Student: What is the target, and where does the binder sit on it?

Tutor: It is a bacterial PrcB C-terminal domain-containing protein, possibly just one domain of it. The site is made mostly of beta strands, and the minibinder lays its own first strand alongside one of them. All structures and binding outcomes here are computed, not measured.

Student: The target sequence is: MEKQYLLVAEQMIFRNNRLTAINIWDQLTAIHSPAKFNFDLAFICGPSWQPGEYDLKFKIKAVTTGEEFEVGAIKVKITSEQSVFNAIASNVNIAMGEESGNVIFIVERDGQEIYSREYPVVYFYKIKQESQEAQEPVEA

The starting binder is: MSSDRQFNMIRTPDESILYLVDPDGKAGPLYRARLDDDADDGVSLEPLNDDGEFTAEDYEEGRRVARRLLAR

Predicted structure:
Amino acid sequence: MEKQYLLVAEQMIFRNNRLTAINIWDQLTAIHSPAKFNFDLAFICGPSWQPGEYDLKFKIKAVTTGEEFEVGAIKVKITSEQSVFNAIASNVNIAMGEESGNVIFIVERDGQEIYSREYPVVYFYKIKQESQEAQEPVEA
Amino acid sequence: MSSDRQFNMIRTPDESILYLVDPDGKAGPLYRARLDDDADDGVSLEPLNDDGEFTAEDYEEGRRVARRLLAR
């Protein structure tokens, strides 16, 4: 079984074959809908891939509408000496609204989906209709 | 919608691919990017598909973005 996972963060730094994730997200959050989200992704693949060349494609899908965006694509080469890799998508930008629902991050290998993970998308509405106290943001 | 055009990069330990995101999602030029101390901007870009080339202005900006992202 292949073991892989994906991280979403404000920034990914990849230096000396080491990954640093800055402000890892467990959801996408904006003040109001519609919004643009800017982030980095890392796809972390365990040591289970057979040697070979693979075409990876990264996609994002809106759960409610089924609309997809391609984030990027890259050919990777796996050898017997380096069977673990990080693939990092930097400066990803998507636009969504409440009608799109949550998002699914999808990784395809040679046209086959090998990974998906759903993230909540949360909007804080700034509704200024109160003469009462201001609502504080919902804690993460 | 030029303000929404943005350079993105997909990186692995072996390869980095620079591309320009079009709001319409159309495929565009793809370039392999690497740090290269002998290149004028410290970055070399190698074309990877037949979808044309960056304009000179986009090439200059693409190199700057690639240098920044590769250094991270």

Rate Arg11His with Arg72Tyr as a modification to its binding.

Tutor: Neutral, most likely, in the prediction. On the binder's first strand, His11 keeps arginine's backbone pairing with target Ile88 and trades contacts with Phe14 for a hydrogen bond to Ser90. At the binder's tail, Tyr72 gives up a salt bridge to target Asp40 but hydrogen-bonds to Gln11. Gains may offset losses. The start remains our working design.

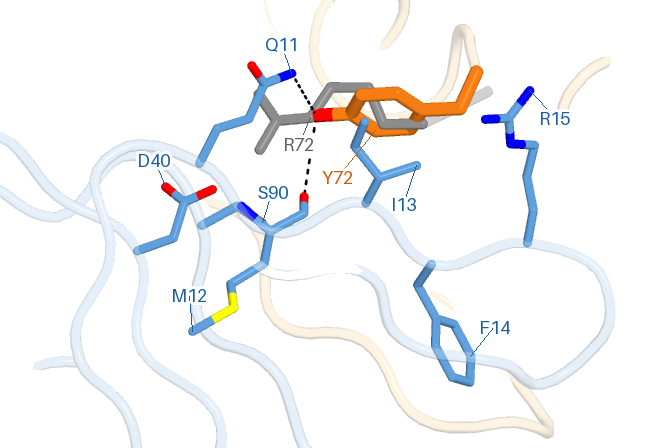
Arg72Tyr, with the old side chain gray, the new one orange, and target residues such as Gln11, Ile13 and Asp40 blue. These views use one predicted model apiece and draw its polar contacts as dashes; the text counts only contacts that most of the models share.

Student: What happens to binding when the binder carries Arg11Trp and Glu15Tyr?

Tutor: Predicted binding deteriorates, and the pair is dropped. Binder Arg11 normally engages target Phe14 and Ile88, while Glu15, on the second strand, only grazes target Ile74 and Lys75. The mutant has no reliable pose, so its contacts are unknown and neither bulky ring can be singled out.

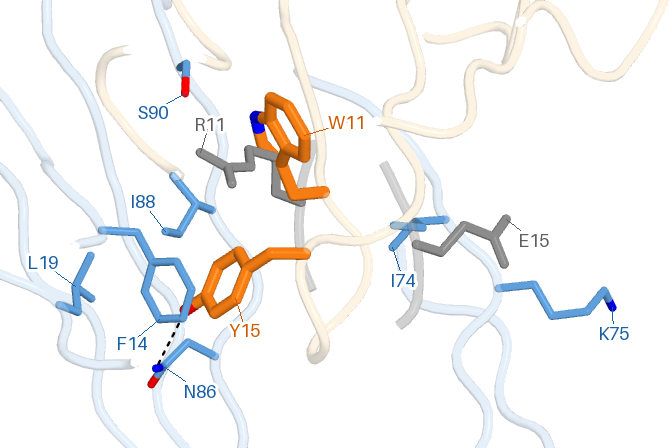
Arg11Trp and Glu15Tyr, with target Phe14, Ile74, Lys75 and Ile88.

Student: How would binding shift if the binder took on Met9Val?

Tutor: It would probably not shift, by the prediction. Either residue pairs with target Ser90 through the backbone, which a strand-friendly valine can plausibly do as well as methionine. The working design keeps Met9.

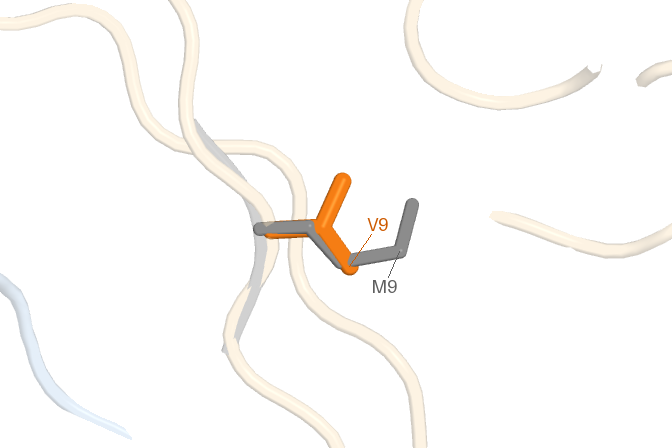
Met9Val, with no target residue near enough to draw.

Student: How do you rate Ile17Val with Arg72Phe?

Tutor: Most likely neutral, as modelled, so neither is kept. On the binder's second strand, the smaller Val17 still rests against target Ile74. Binder Phe72 retains arginine's contacts with target Gln11, Ile13 and Phe14 but cannot form the Asp40 salt bridge. That bridge has now gone twice without a net cost, suggesting it is dispensable.

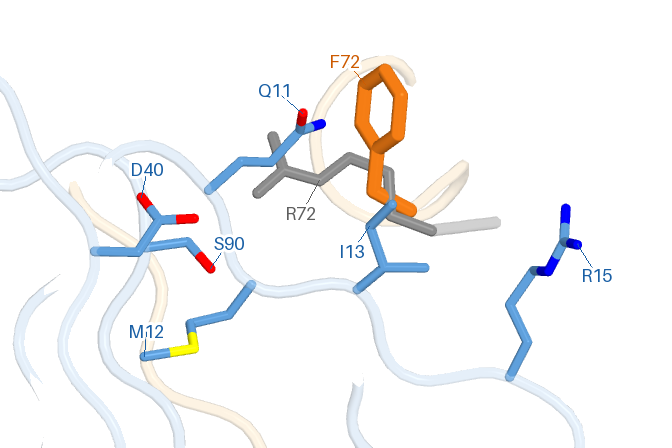
Arg72Phe, with target Gln11, Ile13 and Asp40.

Student: What happens with Pro13Asn?

Tutor: Predicted binding improves. In the loop between the binder's first two strands, proline lies against target Phe14, whereas asparagine meets target Asn17. A more flexible, polar residue may suit this turn, though the contact swap alone doesn't establish why. Asn13 enters the working design.

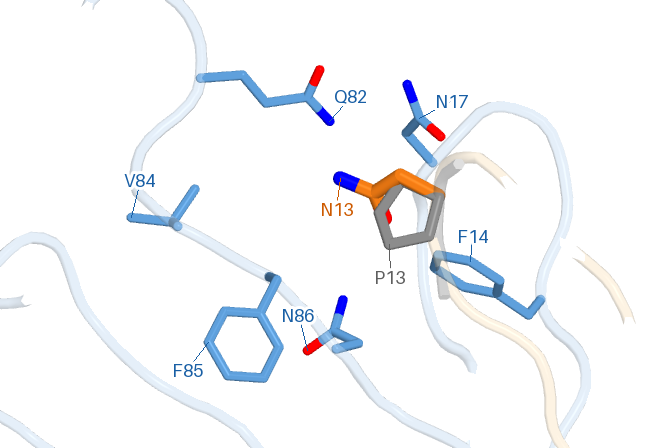
Pro13Asn, with target Phe14, Asn17 and Gln82.

Student: How would Met9Leu with Lys26Arg shift things?

Tutor: Binding is predicted to strengthen, and both are carried forward. Binder Leu9 preserves the backbone pairing with target Ser90, and loop position 26 has no lasting target contact either way. Elsewhere, binder Arg11 exchanges its hydrogen bond to target Phe14 for bonds to Met12 and Ser90, and binder Tyr19 reaches target Ala73. The benefit may be indirect, and this round cannot assign it to either mutation.

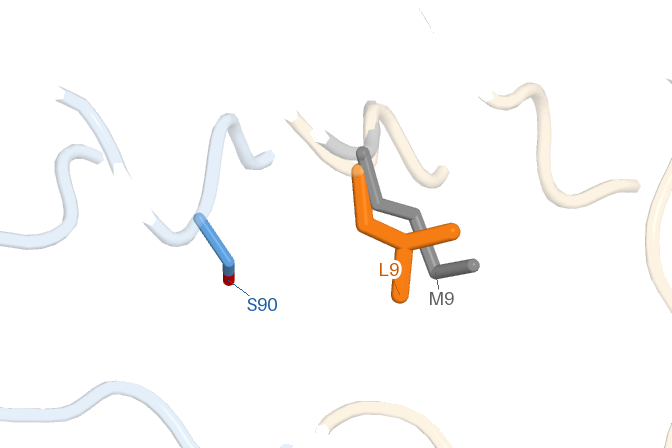
Met9Leu, with target Ser90.

Student: Rate Ser2Met together with Asn8Gln.

Tutor: Very harmful, the prediction says, so both are discarded. Near the binder's N-terminus, Ser2 pairs with the backbone of target Ala95, but Met2 finds no stable contact. On the first strand, Asn8 hydrogen-bonds to the backbone of target Val71, while the longer Gln8 lies against Val92 instead. Either lost anchor could be responsible.

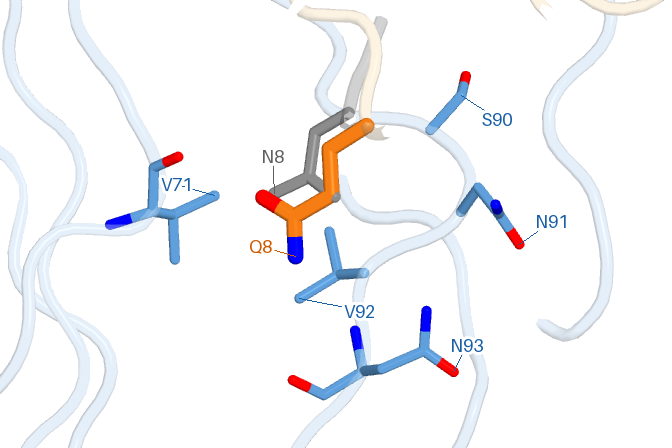
Asn8Gln, with target Val71, Asn91 and Val92.

Student: What happens if the binder carries Arg11Phe?

Tutor: Binding is expected to deteriorate, so Arg11 stays. The ring settles against target Phe14 and Ile88 and the backbone pairing survives, but arginine's hydrogen bonds to target Met12 and Ser90 vanish. Since histidine was tolerated in an earlier pair, this position may prefer a polar side chain to a purely greasy one.

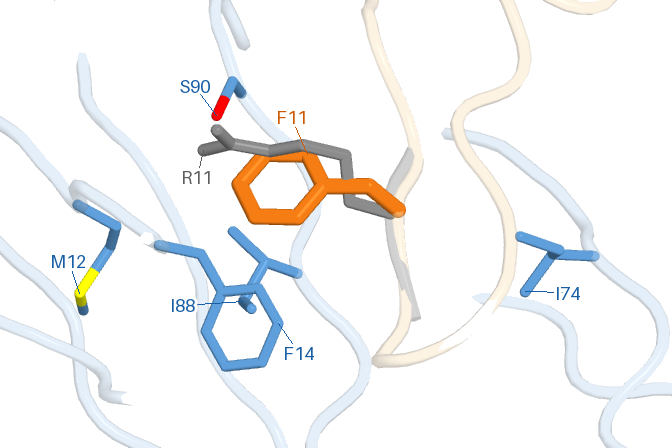
Arg11Phe, with target Met12, Phe14, Ile88 and Ser90.

Student: How would binding respond to Asp14Gln?

Tutor: It would probably strengthen, according to the prediction. In the binder's loop, aspartate only brushes target Lys77 and Gln82. Glutamine lies against Lys77 and hydrogen-bonds to its backbone. Extra reach and an amide that can donate a hydrogen bond seem more useful here than a negative charge. Gln14 joins the working design.

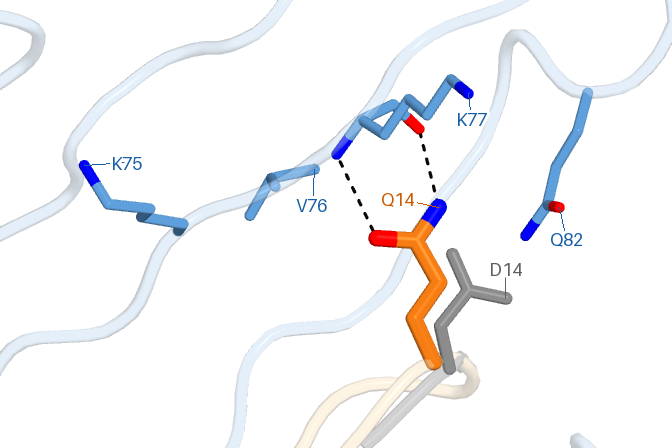
Asp14Gln, with target Lys77 and Gln82.

Student: What is your rating of Tyr19His?

Tutor: Most likely harmful to predicted binding. From the binder's second strand, tyrosine covers target Glu70 through Ala73 and hydrogen-bonds to Glu70. Histidine touches only Gly72 and Ala73, bonding to the latter's backbone. The smaller ring apparently spans too little of this strand, and Tyr19 is retained.

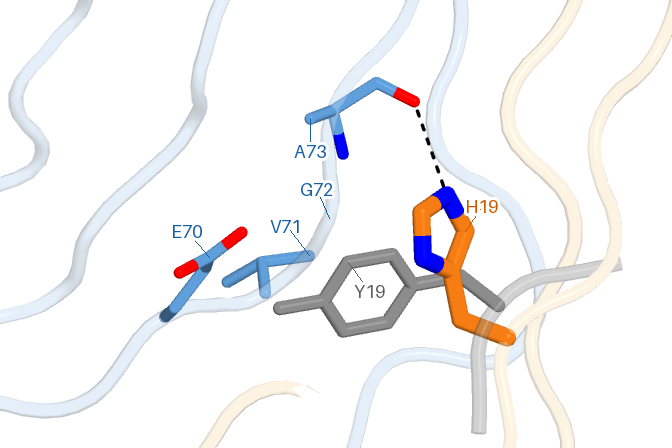
Tyr19His, with target Glu70, Val71, Gly72 and Ala73.

Student: What happens with Pro23Glu?

Tutor: Modelled binding deteriorates, so proline stays. Neither residue in this binder loop holds a target contact, though binder Asn8 loses its contacts with target Val71 and Val92. Proline's rigidity may help position the strands, but no direct contact explains the result.

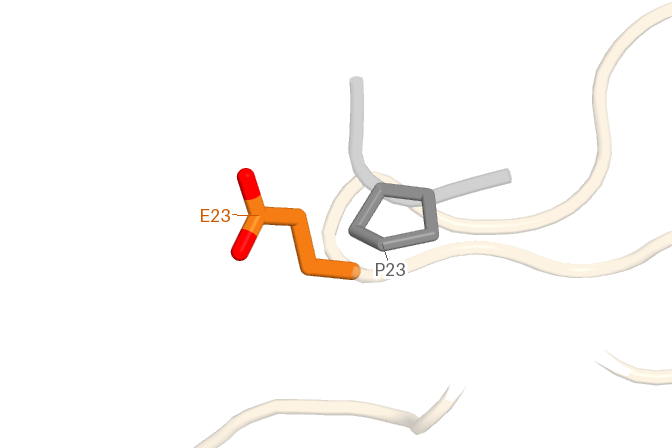
Pro23Glu, with no target residue within drawing range.

Student: Would Ile10Val shift binding?

Tutor: Probably not, in the prediction. On the binder's first strand, Ile10 sits against target Gly72, Ile74 and Ala89. Valine no longer reaches Ala89 but keeps the others, so a slightly smaller branched hydrophobe seems sufficient. The working design is unchanged.

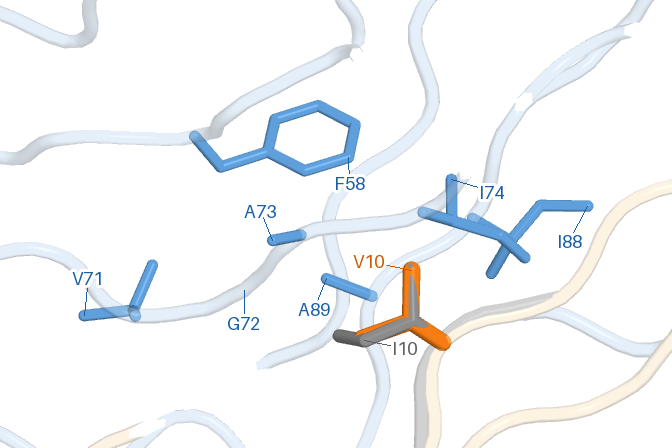
Ile10Val, with target Gly72, Ile74 and Ala89.

Student: Rate Arg5Lys combined with Asp24Arg.

Tutor: Strongly harmful, as computed, and neither is adopted. Both are binder loop positions without a persistent target contact before or after. Yet binder Met1 comes away from target Ile60, Lys61 and Ala62. The charge reversal at 24 might disturb the binder's shape, but the two mutations are not separated and the cause is uncertain.

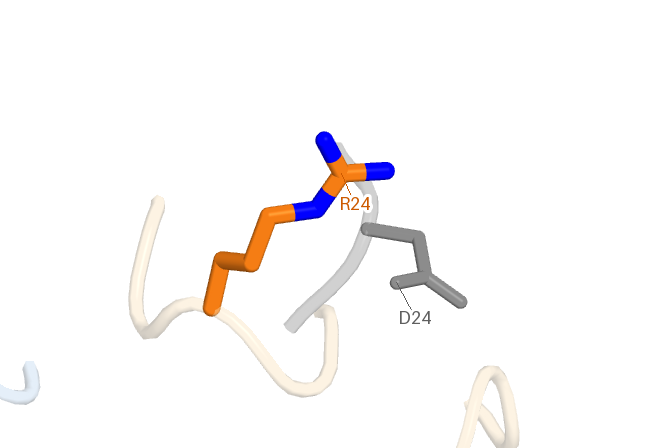
Asp24Arg, with the old binder laid onto the new pose and no target residue close enough to draw.

Student: What happens when the binder carries Thr12Val?

Tutor: Predicted binding stays about level, and Thr12 remains. At the end of the binder's first strand, threonine touches target Ile74 and Ala87, and the greasier valine adds Val76 and Phe85. Meanwhile binder Arg11 loses its hydrogen bonds to target Met12 and Ser90, perhaps cancelling the gain.

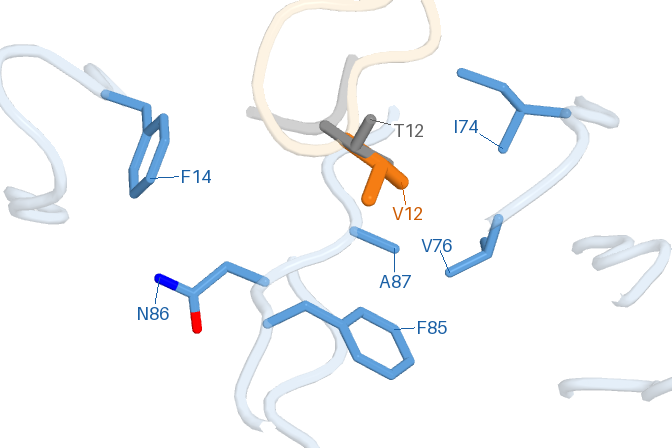
Thr12Val, with target Ile74, Val76, Phe85 and Ala87.

Student: How would binding shift with Phe7Tyr?

Tutor: It is predicted to weaken sharply, so Phe7 is kept. Both residues, on the binder's first strand, hydrogen-bond through their backbone to target Asn91, so local contacts don't explain it. Binder Met1 again leaves target Ile60, Lys61 and Ala62, hinting that the added hydroxyl unsettles the binder's N-terminal segment.

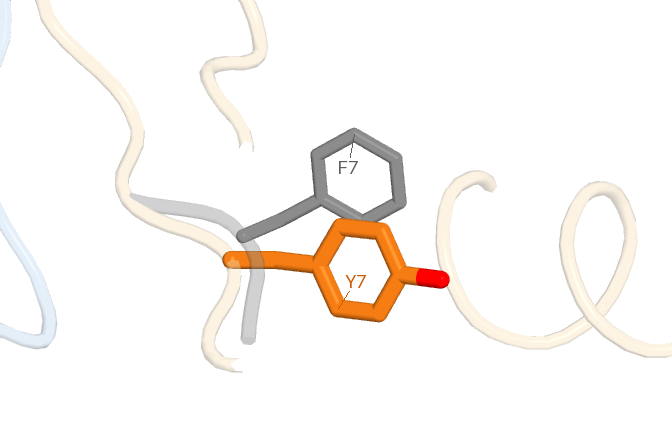
Phe7Tyr, with no target residue close enough to show.

Student: How does Ile17Ser rate?

Tutor: Very harmful, most likely, in the modelled complex, and it is rejected. Binder Ser17 still touches target Ile74 and even adds a hydrogen bond to the backbone of Ala73. But serine offers Ile74 little nonpolar surface. With valine tolerated earlier alongside Arg72Phe, the inference is that this position needs hydrophobic bulk.

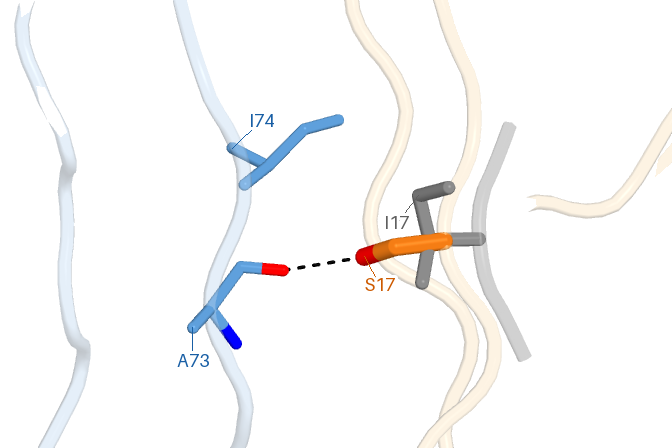
Ile17Ser, with target Ala73 and Ile74.

Student: What happens with Met1Gly?

Tutor: Predicted binding deteriorates severely, so Met1 stays. In the working design, the binder's first residue nestles among target Ile60, Lys61, Ala62, Phe69 and Met96, with a backbone hydrogen bond to Glu67. Glycine holds none of these, and binder Ser2, Ser3 and Gln6 lose hydrogen bonds too. Methionine appears to pin down the whole segment.

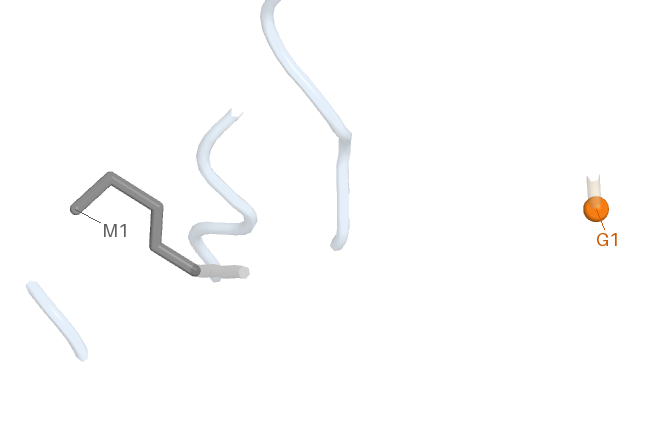
Met1Gly, with the old binder laid onto the new pose and no target residue near enough to draw.

Student: How would binding shift if the binder took on Ile10Tyr?

Tutor: It would weaken greatly, by the prediction, and Ile10 remains. Tyrosine keeps the contacts with target Gly72, Ile74 and Ala89, adds Phe58 and Val71, and hydrogen-bonds to the backbone of Val71 and Gly72. Those additions don't explain a loss. Perhaps the large ring strains a space that suits isoleucine or valine.

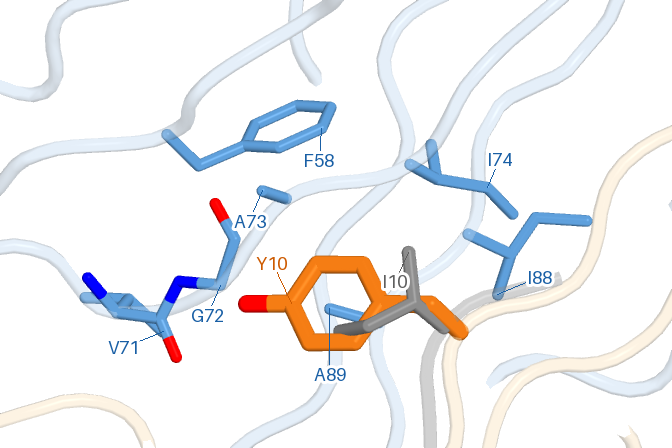
Ile10Tyr, with target Phe58, Val71, Gly72, Ile74 and Ala89.

Student: Which design comes out best overall?

Tutor: The one carrying Met9Leu, Pro13Asn, Asp14Gln and Lys26Arg. Its predicted binding is far better than the start's, and its interface is modelled with confidence. Its sequence is: MSSDRQFNLIRTNQESILYLVDPDGRAGPLYRARLDDDADDGVSLEPLNDDGEFTAEDYEEGRRVARRLLAR

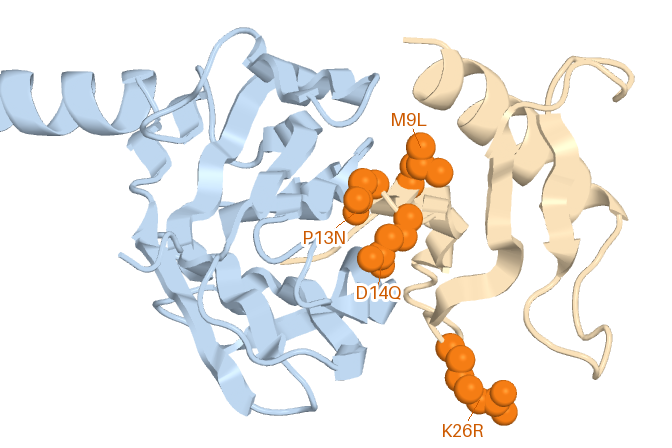
The final complex, with the target pale blue, the binder pale orange, and side chains that differ from the start as orange spheres.

Student: So what does this target want from a binder?

Tutor: The predictions favor a strand whose positions 7, 9 and 11 hydrogen-bond along target Ile88 to Asn91, with Met1 anchored by target Ile60, Phe69 and Met96. They favor compact branched hydrophobes at binder positions 10 and 17 against target Ile74, tyrosine at 19 across target Glu70 to Ala73, and a polar side chain such as arginine at 11. In the binder's turn, they prefer Asn13 and a Gln14 that reaches target Lys77. Binder positions 9, 12 and 72 allow some variation.

They disfavor removing the side chain at binder position 1, tyrosine at 7 or 10, phenylalanine at 11, serine at 17, histidine at 19 and glutamate at 23, as well as the paired changes at 2 and 8, 5 and 24, and 11 and 15. Extra contacts alone do not ensure better predicted binding, and residues that never touch the target can still matter.